# Side-chain replacements in a minibinder against a Streptomyces I36 protein

The target was a peptidase inhibitor family I36 protein from an unclassified Streptomyces. Its site consisted mainly of a short strand and neighbouring loops.

Target sequence: MVKRRMISAVLGTAAAAGLTMVASAPAQAVDRNCYDGNFCVYQAREFNTNYPMYRFSGADANWSDQSAIYDNDSSWKNRWSVTVKVYALANYSTVNTCFNPGYQLGSSGSSSQNDNGRSHKWDGTSWC

Starting 64-residue binder: QEKMKKRRITMTAPDGEVFVQVGYARKIDDDTWAVRNLDNDDPNDVEEDTVLNGMKVEVEELPQ

Predicted structure:
Amino acid sequence: MVKRRMISAVLGTAAAAGLTMVASAPAQAVDRNCYDGNFCVYQAREFNTNYPMYRFSGADANWSDQSAIYDNDSSWKNRWSVTVKVYALANYSTVNTCFNPGYQLGSSGSSSQNDNGRSHKWDGTSWC
Amino acid sequence: QEKMKKRRITMTAPDGEVFVQVGYARKIDDDTWAVRNLDNDDPNDVEEDTVLNGMKVEVEELPQ
């Protein structure tokens, strides 16, 4: 008669199916540098915070005083609830990139997107 | 809430690269400043945060 051994085998199978790796992934859901309700712009690629980044809680018509990202932005996170656009010129002129809510981009090979931003604002819709 | 003052913030990355930001600024936390552009004279406009992780930071108050 099999007794405790069968229970151990079942527990082993359940333990193998216990996706603890999945649980550790949610522990990284909190962004230590970009919060809910922010649009974040990083000077460096891949959200590298060894270089300047900015957390915006609103539109900015002119990044000229944010010299680290003025024509020098290389990664972005939209944690806002609406779409956000980055523009090549001050005062929301000439769209570089559109970010849907929750979207982020760690790098761009496009010269119209990378190191080319001077303003940003939300665009009032839920998607680009 | 403290009033924002015109400041120059100089940030030095670990590799020695230097970044300079000028604006109306208020300190929020040890590594965070709220900043508003110099050409934005509406004190009730949306403020921007500067996150200064891992950098050497020097702040100079400018003439108002």
């Amino acid at each position: 008669m099999v007794k405790r051994r069968m229970i151990s085998a079942v527990l082993g199978t359940a333990a193998a199916a216990g996706l603890t790796m999945v649980a550790s992934a949610p522990a990284q859901a909190v962004d230590r540098n970009c919060y809910d309700g922010n649009f974040c712009v990083y000077q460096a690629r891949e959200f590298n915070t060894n270089y300047p980044m900015y957390r915006f809680s609103g539109a900015d018509a002119n990044w000229s005083d944010q010299s680290a990202i003025y024509d020098n932005d290389s990664s972005w996170k939209n944690r806002w609830s609406v779409t956000v656009k980055v523009y090549a010129l001050a005062n929301y002129s000439t769209v570089n990139t559109c970010f849907n809510p929750g979207y982020q981009l760690g790098s761009s090979g496009s010269s119209s997107q990378n190191d080319n931003g001077r303003s940003h604002k939300w665009d009032g819709t839920s998607w680009c | 809430q403290e009033k924002m003052k015109k400041r120059r913030i100089t940030m030095t990355a670990p590799d020695g690269e230097v970044f300079v930001q000028v604006g109306y600024a208020r300190k929020i936390d040890d590594d965070t400043w709220a900043v508003r552009n110099l050409d934005n004279d509406d004190p009730n406009d949306v403020e921007e945060d500067t996150v200064l992780n891992g950098m050497k930071v020097e702040v100079e108050e400018l003439p108002q």

On the target, Tyr51, Pro52, Tyr54 and Phe56 offered ring surfaces, while Arg55, Asp60, Asp65 and Gln66 supplied charged and polar groups. All structures and binding outcomes were computed, not measured. Each candidate was built from, and compared with, the best design so far, called the incumbent.

## 1. Binder positions 19 and 48

With valine in place of Phe19 and serine in place of Glu48, the complex was predicted to be less stable. Phe19 had rested against target Gln43, Tyr51, Pro52 and Ala68, whereas Glu48 only grazed target Arg55. The candidate could not be placed reliably, so losing the ring was a plausible but unisolated cause.

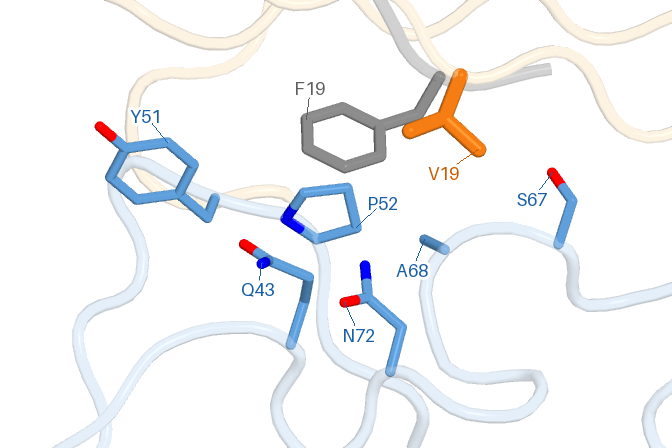
Valine (orange) in place of Phe19 (gray), overlaid on the incumbent's pose, with target residues including Tyr51 and Pro52 in blue. Throughout, dashed lines are the polar contacts of just the one model drawn; some don't hold up in repeat predictions, and the text doesn't count them.

## 2. Binder positions 37 and 46

Given tyrosine in place of Asn37 and glutamine in place of Val46, recognition was expected to deteriorate. Asn37, in a loop, had hydrogen-bonded to target Asp60, Gln66 and the Asn62 backbone, and Val46 had touched target Ser57. No dependable pose emerged, but tyrosine may have been too bulky for that polar cluster.

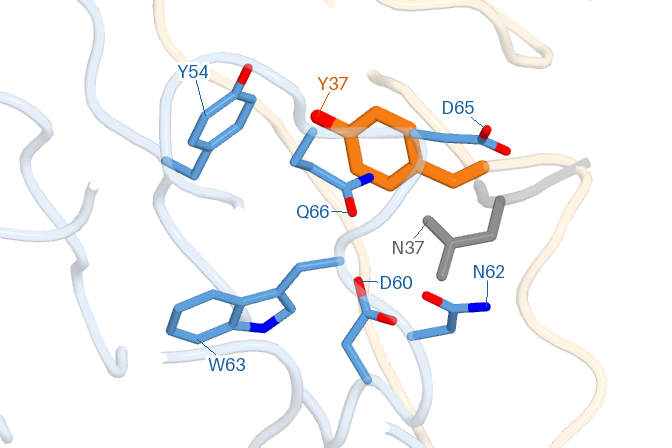
Tyrosine in place of Asn37, overlaid on the incumbent's pose near target Asp60, Asn62 and Gln66.

## 3. Binder positions 20, 37 and 38

The candidate with threonine in place of Val20, leucine in place of Asn37 and isoleucine in place of Leu38 was modelled as a weaker binder than the incumbent. Its pose was uncertain. Val20 and Leu38 had bonded to target Ser67 and Asp65, respectively, through backbone atoms that the replacements also possess. Suspicion therefore fell on Leu37, whose side chain cannot hydrogen-bond.

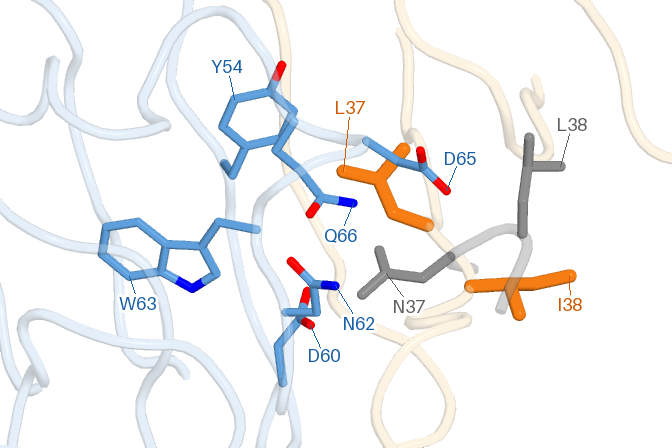
Leucine in place of Asn37 and isoleucine in place of Leu38, overlaid on the incumbent's pose near target Asp60 and Asp65.

## 4. Binder positions 13 and 15

Serine in place of Ala13, with tyrosine in place of Asp15, lowered the predicted stability of the complex. Both original residues had lain against target Tyr51, with Asp15 also hydrogen-bonding to it. Added polarity or bulk may have disturbed this contact, although no trustworthy structure was obtained.

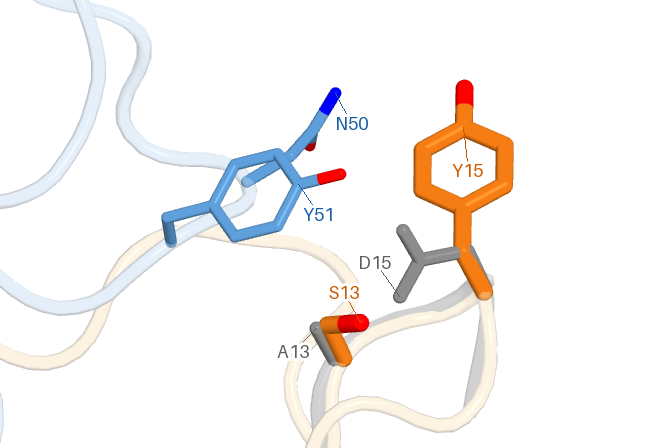
Serine in place of Ala13 and tyrosine in place of Asp15, overlaid on the incumbent's pose beside target Asn50 and Tyr51.

## 5. Binder position 19

With methionine in place of Phe19 alone, recognition was predicted to decline. The binding geometry was unresolved. Methionine is hydrophobic but flexible, so the result suggested that the surface around target Tyr51 and Pro52 preferred a broad, rigid ring.

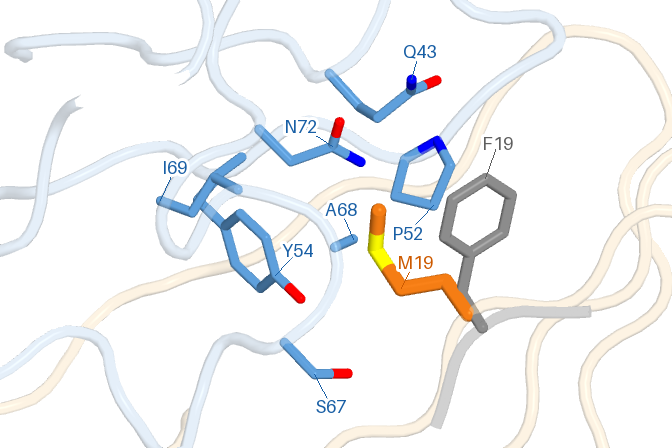
Methionine in place of Phe19, overlaid on the incumbent's pose near target Gln43, Pro52 and Ala68.

## 6. Binder positions 19, 38 and 48

A candidate carrying aspartate in place of Phe19, lysine in place of Leu38 and aspartate in place of Glu48 was computed to be the weaker binder. It had no convincing pose. Putting a charge where the ring had met target Pro52 and Ala68 was probably costly, though the changes beside target Asp65 and Arg55 may have contributed.

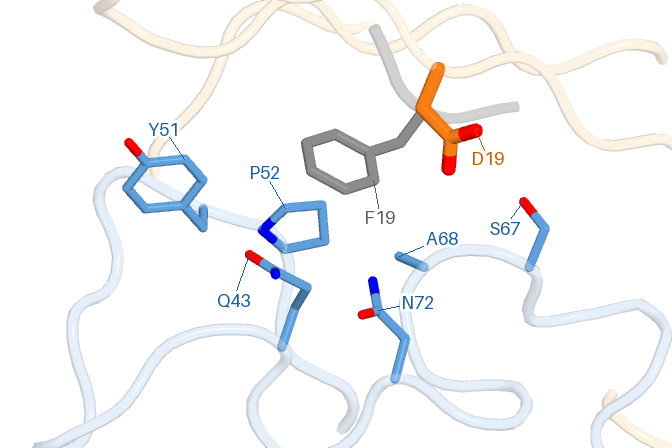
Aspartate in place of Phe19, overlaid on the incumbent's pose near target Tyr51, Pro52 and Ala68.

## 7. Binder position 17

With phenylalanine in place of Glu17, the complex was predicted to be about as stable as before. Either side chain on this second-strand position only brushed target Tyr51, so the ring apparently found little to cover. The starting design remained the incumbent.

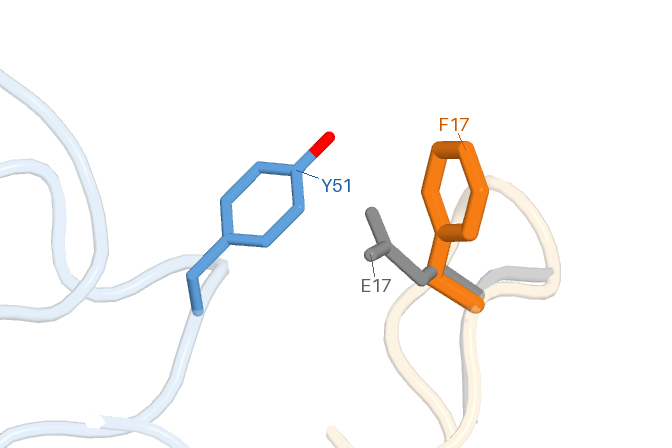
Phenylalanine in place of Glu17 beside target Tyr51.

## 8. Binder positions 17, 50 and 55

Given aspartate in place of Glu17, valine in place of Thr50 and leucine in place of Met55, recognition was expected to improve greatly. On the fourth strand, Thr50 had scarcely reached target Met53, whereas Val50 sat against target Tyr54. In the following loop, Leu55 kept methionine's contacts with target Tyr51 and Pro52 and added Asn50. Binder Asp17 stayed peripheral.

Better nonpolar packing was a likely explanation, although no replacement was tested alone. All three were carried forward.

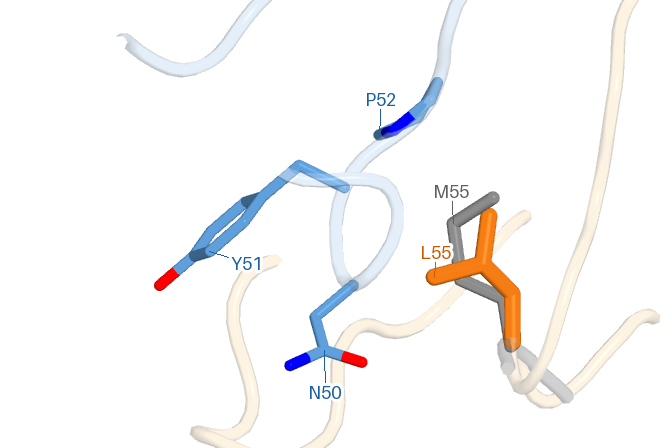
Leucine in place of Met55 beside target Asn50, Tyr51 and Pro52.

## 9. Binder positions 15 and 22

Against the new incumbent, the candidate with tryptophan in place of Asp15 and lysine in place of Val22 was predicted to bind more weakly. Trp15 still touched target Tyr51 but lacked the hydrogen bond, and binder Pro14 lost contact with target Asn50. Binder Lys22 and Val20 gained backbone pairing with target Asp65 and Ser67, respectively. These mixed changes did not clearly explain the result.

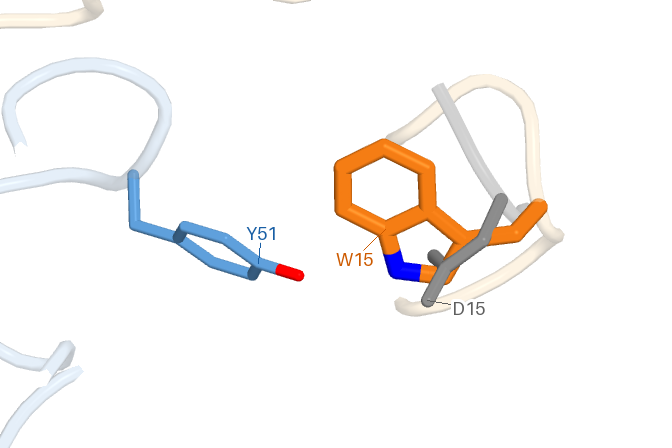
Tryptophan in place of Asp15 beside target Tyr51, with the incumbent overlaid on the candidate's pose.

## 10. Binder positions 21, 37 and 38

With leucine in place of both Gln21 and Asn37, and isoleucine in place of Leu38, the modelled complex was far less stable. Gln21 had hydrogen-bonded to target Tyr54 and the Asp65 backbone, close to the network around binder Asn37. The pose was unreliable, but nonpolar side chains would presumably have left these polar groups without partners.

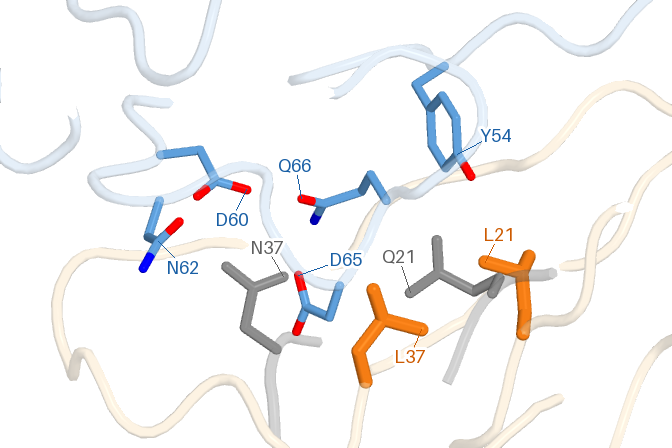
Leucine in place of Gln21 and Asn37 near target Tyr54, Asp60 and Gln66.

## 11. Binder positions 21, 22 and 37

Lysine in place of Gln21, glutamate in place of Val22 and leucine in place of Asn37 were predicted to impair recognition severely. No credible pose resulted. Leu37 again removed a hydrogen-bonding side chain, Lys21 could not reproduce glutamine's mix of donor and acceptor, and Glu22 may have repelled target Asp65.

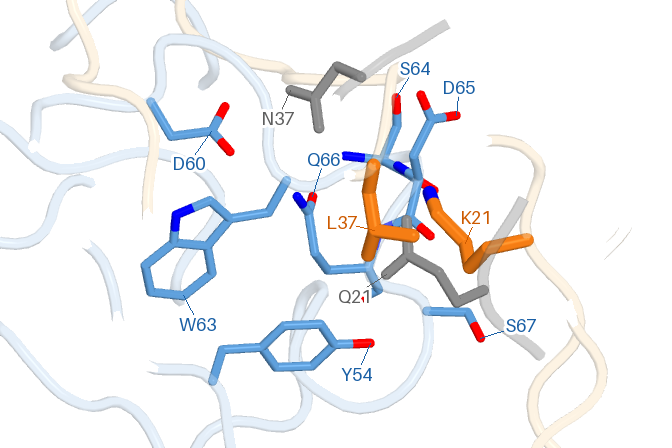
Lysine in place of Gln21 and leucine in place of Asn37, overlaid on the incumbent's pose near target Tyr54, Asp60 and Asp65.

## 12. Binder position 49

The candidate with leucine in place of Asp49 was predicted to be by far the stronger binder. Asp49, on the fourth strand, had formed a salt bridge and backbone pairing with target Arg55. Leu49 instead lay against target Tyr54, and the backbone pairing passed to binder Glu48. Binder Glu47 took over from Glu48 against target Phe56, and binder Val20 paired with the target Ser67 backbone.

Like-charge approaches of binder Asp39 to target Asp65, and binder Glu48 to target Asp60, also disappeared. Leucine thus appeared to settle the strand into a better alignment, worth more than the original salt bridge. It was carried forward.

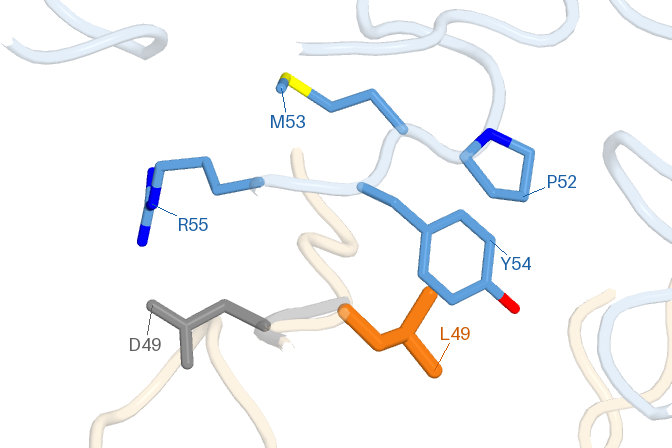
Leucine in place of Asp49 near target Tyr54 and Arg55.

## 13. Binder position 55

Once the binder had tyrosine in place of Leu55, the complex was computed to be much less stable. Leucine had fitted against target Asn50, Tyr51 and Pro52. The larger ring may have crowded this loop, although the candidate's placement was too uncertain to tell.

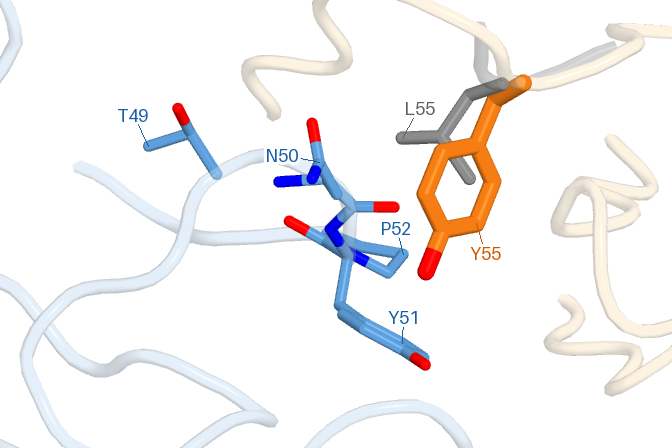
Tyrosine in place of Leu55, overlaid on the incumbent's pose near target Asn50, Tyr51 and Pro52.

## 14. Binder positions 20, 48 and 55

With threonine in place of Val20, proline in place of Glu48 and methionine in place of Leu55, recognition was expected to deteriorate sharply. Pro48, which has neither a backbone amide hydrogen nor a charge, lost the pairing and salt bridge with target Arg55. Thr20 still bonded to target Ser67 but no longer backbone to backbone, while Met55 kept leucine's partners. Disrupted backbone pairing was the likeliest cause.

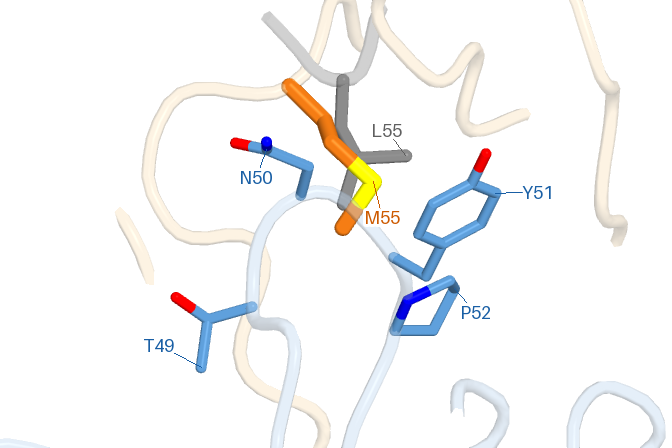
Methionine in place of Leu55 beside target Asn50, Tyr51 and Pro52.

## 15. Binder position 19

Relative to the incumbent, the candidate with leucine in place of Phe19 was modelled as a far weaker binder. It could not be positioned with confidence. Like methionine, leucine seemed unable to stand in for the flat ring among target Gln43, Tyr51, Pro52 and Ala68.

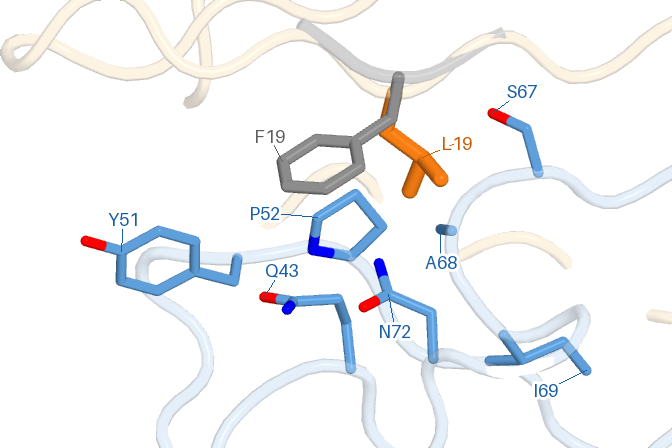
Leucine in place of Phe19, overlaid on the incumbent's pose near target Gln43, Tyr51 and Pro52.

## 16. Binder positions 37 and 47

With lysine in place of Asn37 and phenylalanine in place of Glu47, the complex was predicted to be more stable. Lys37 preserved hydrogen bonding to target Gln66 and the Asn62 backbone and formed a salt bridge with target Asp60. Glu47 had touched target Phe56 and bonded to Gln66, but lay near the like-charged Asp60. Phe47 instead covered target Tyr54, Phe56 and Gln66.

Better charge matching and aromatic packing together probably outweighed the losses, which included the backbone bond from binder Leu38 to target Asp65. Both replacements were carried forward.

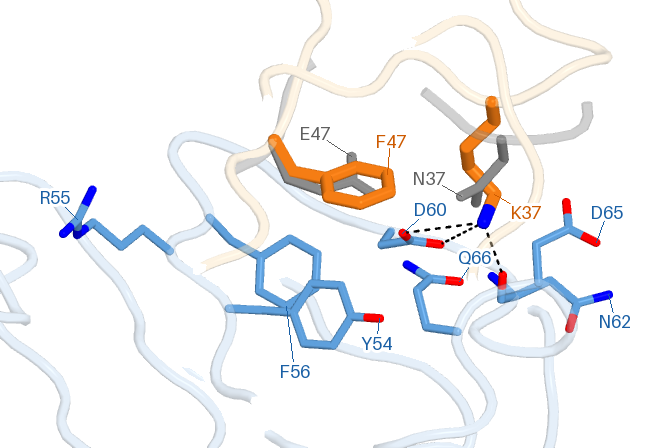
Lysine in place of Asn37 and phenylalanine in place of Glu47 near target Tyr54, Phe56, Asp60 and Gln66.

## 17. Binder position 48

Given aspartate in place of Glu48, recognition was expected to continue essentially unaltered. The shorter acid retained both backbone pairing and the salt bridge with target Arg55, suggesting that length mattered little. The incumbent was kept.

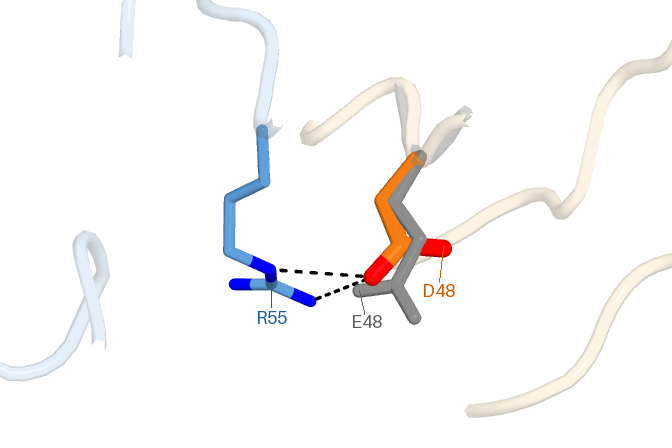
Aspartate in place of Glu48 beside target Arg55.

## 18. Binder positions 15, 17 and 48

The candidate with isoleucine in place of Asp15, phenylalanine in place of Asp17 and glutamine in place of Glu48 was predicted to bind about as well as the incumbent. Ile15 gave up the hydrogen bond to target Tyr51, Phe17 remained marginal, and binder Leu55 lost target Asn50. Gln48 kept backbone pairing with target Arg55 and exchanged the salt bridge for a hydrogen bond, suggesting that the charge was dispensable here. These replacements were not adopted.

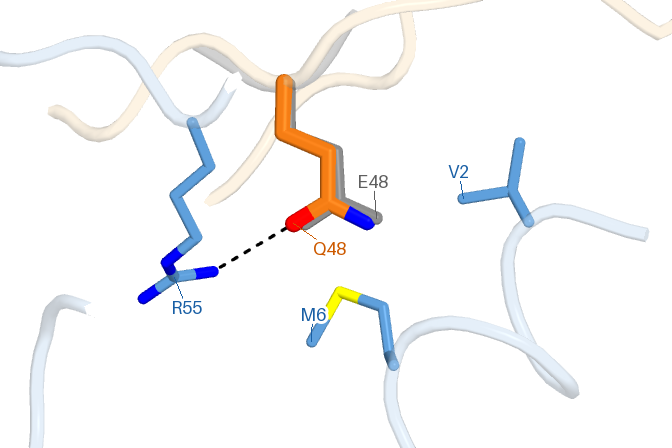
Glutamine in place of Glu48 near target Arg55, Val2 and Met6.

## The best design and what the target favored

Candidate 16 was the best overall, with far stronger predicted binding than the start. It differed by Asp17, Lys37, Phe47, Leu49, Val50 and Leu55.

Final sequence: QEKMKKRRITMTAPDGDVFVQVGYARKIDDDTWAVRKLDNDDPNDVFELVVLNGLKVEVEELPQ

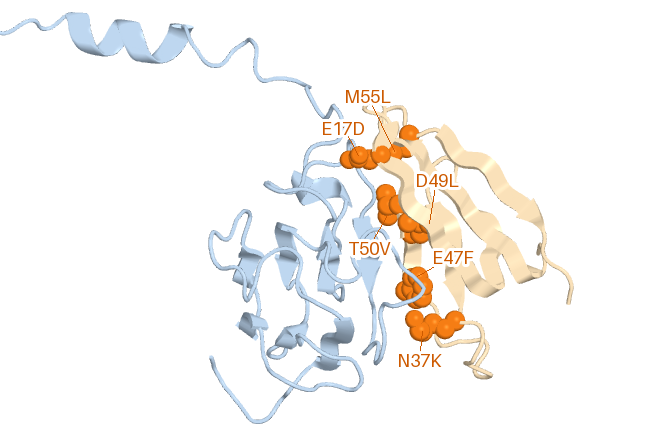
The final complex, with the target pale blue, the binder pale orange and side chains differing from the start as orange spheres.

The predictions favored well-fitted hydrophobic side chains over the target's rings. The clearest cases were binder Phe19, against target Tyr51 and Pro52, and binder Leu49, against target Tyr54. Binder Phe47, Val50 and Leu55 extended the nonpolar surface, though each arrived alongside other replacements.

Facing the target's acidic loop, the models favored hydrogen-bond donors, namely binder Gln21 and Lys37. Backbone pairing completed the interface, joining binder positions 20, 22, 48 and 50 to target Ser67, Asp65, Arg55 and Met53, respectively. Binder position 17 was permissive, and position 48 accepted glutamate, aspartate or glutamine.

The predictions disfavored every non-aromatic replacement tried at binder position 19, as well as tyrosine at 55. On evidence from combined replacements only, they also argued against leucine or tyrosine at 37, leucine or lysine at 21, and proline at 48.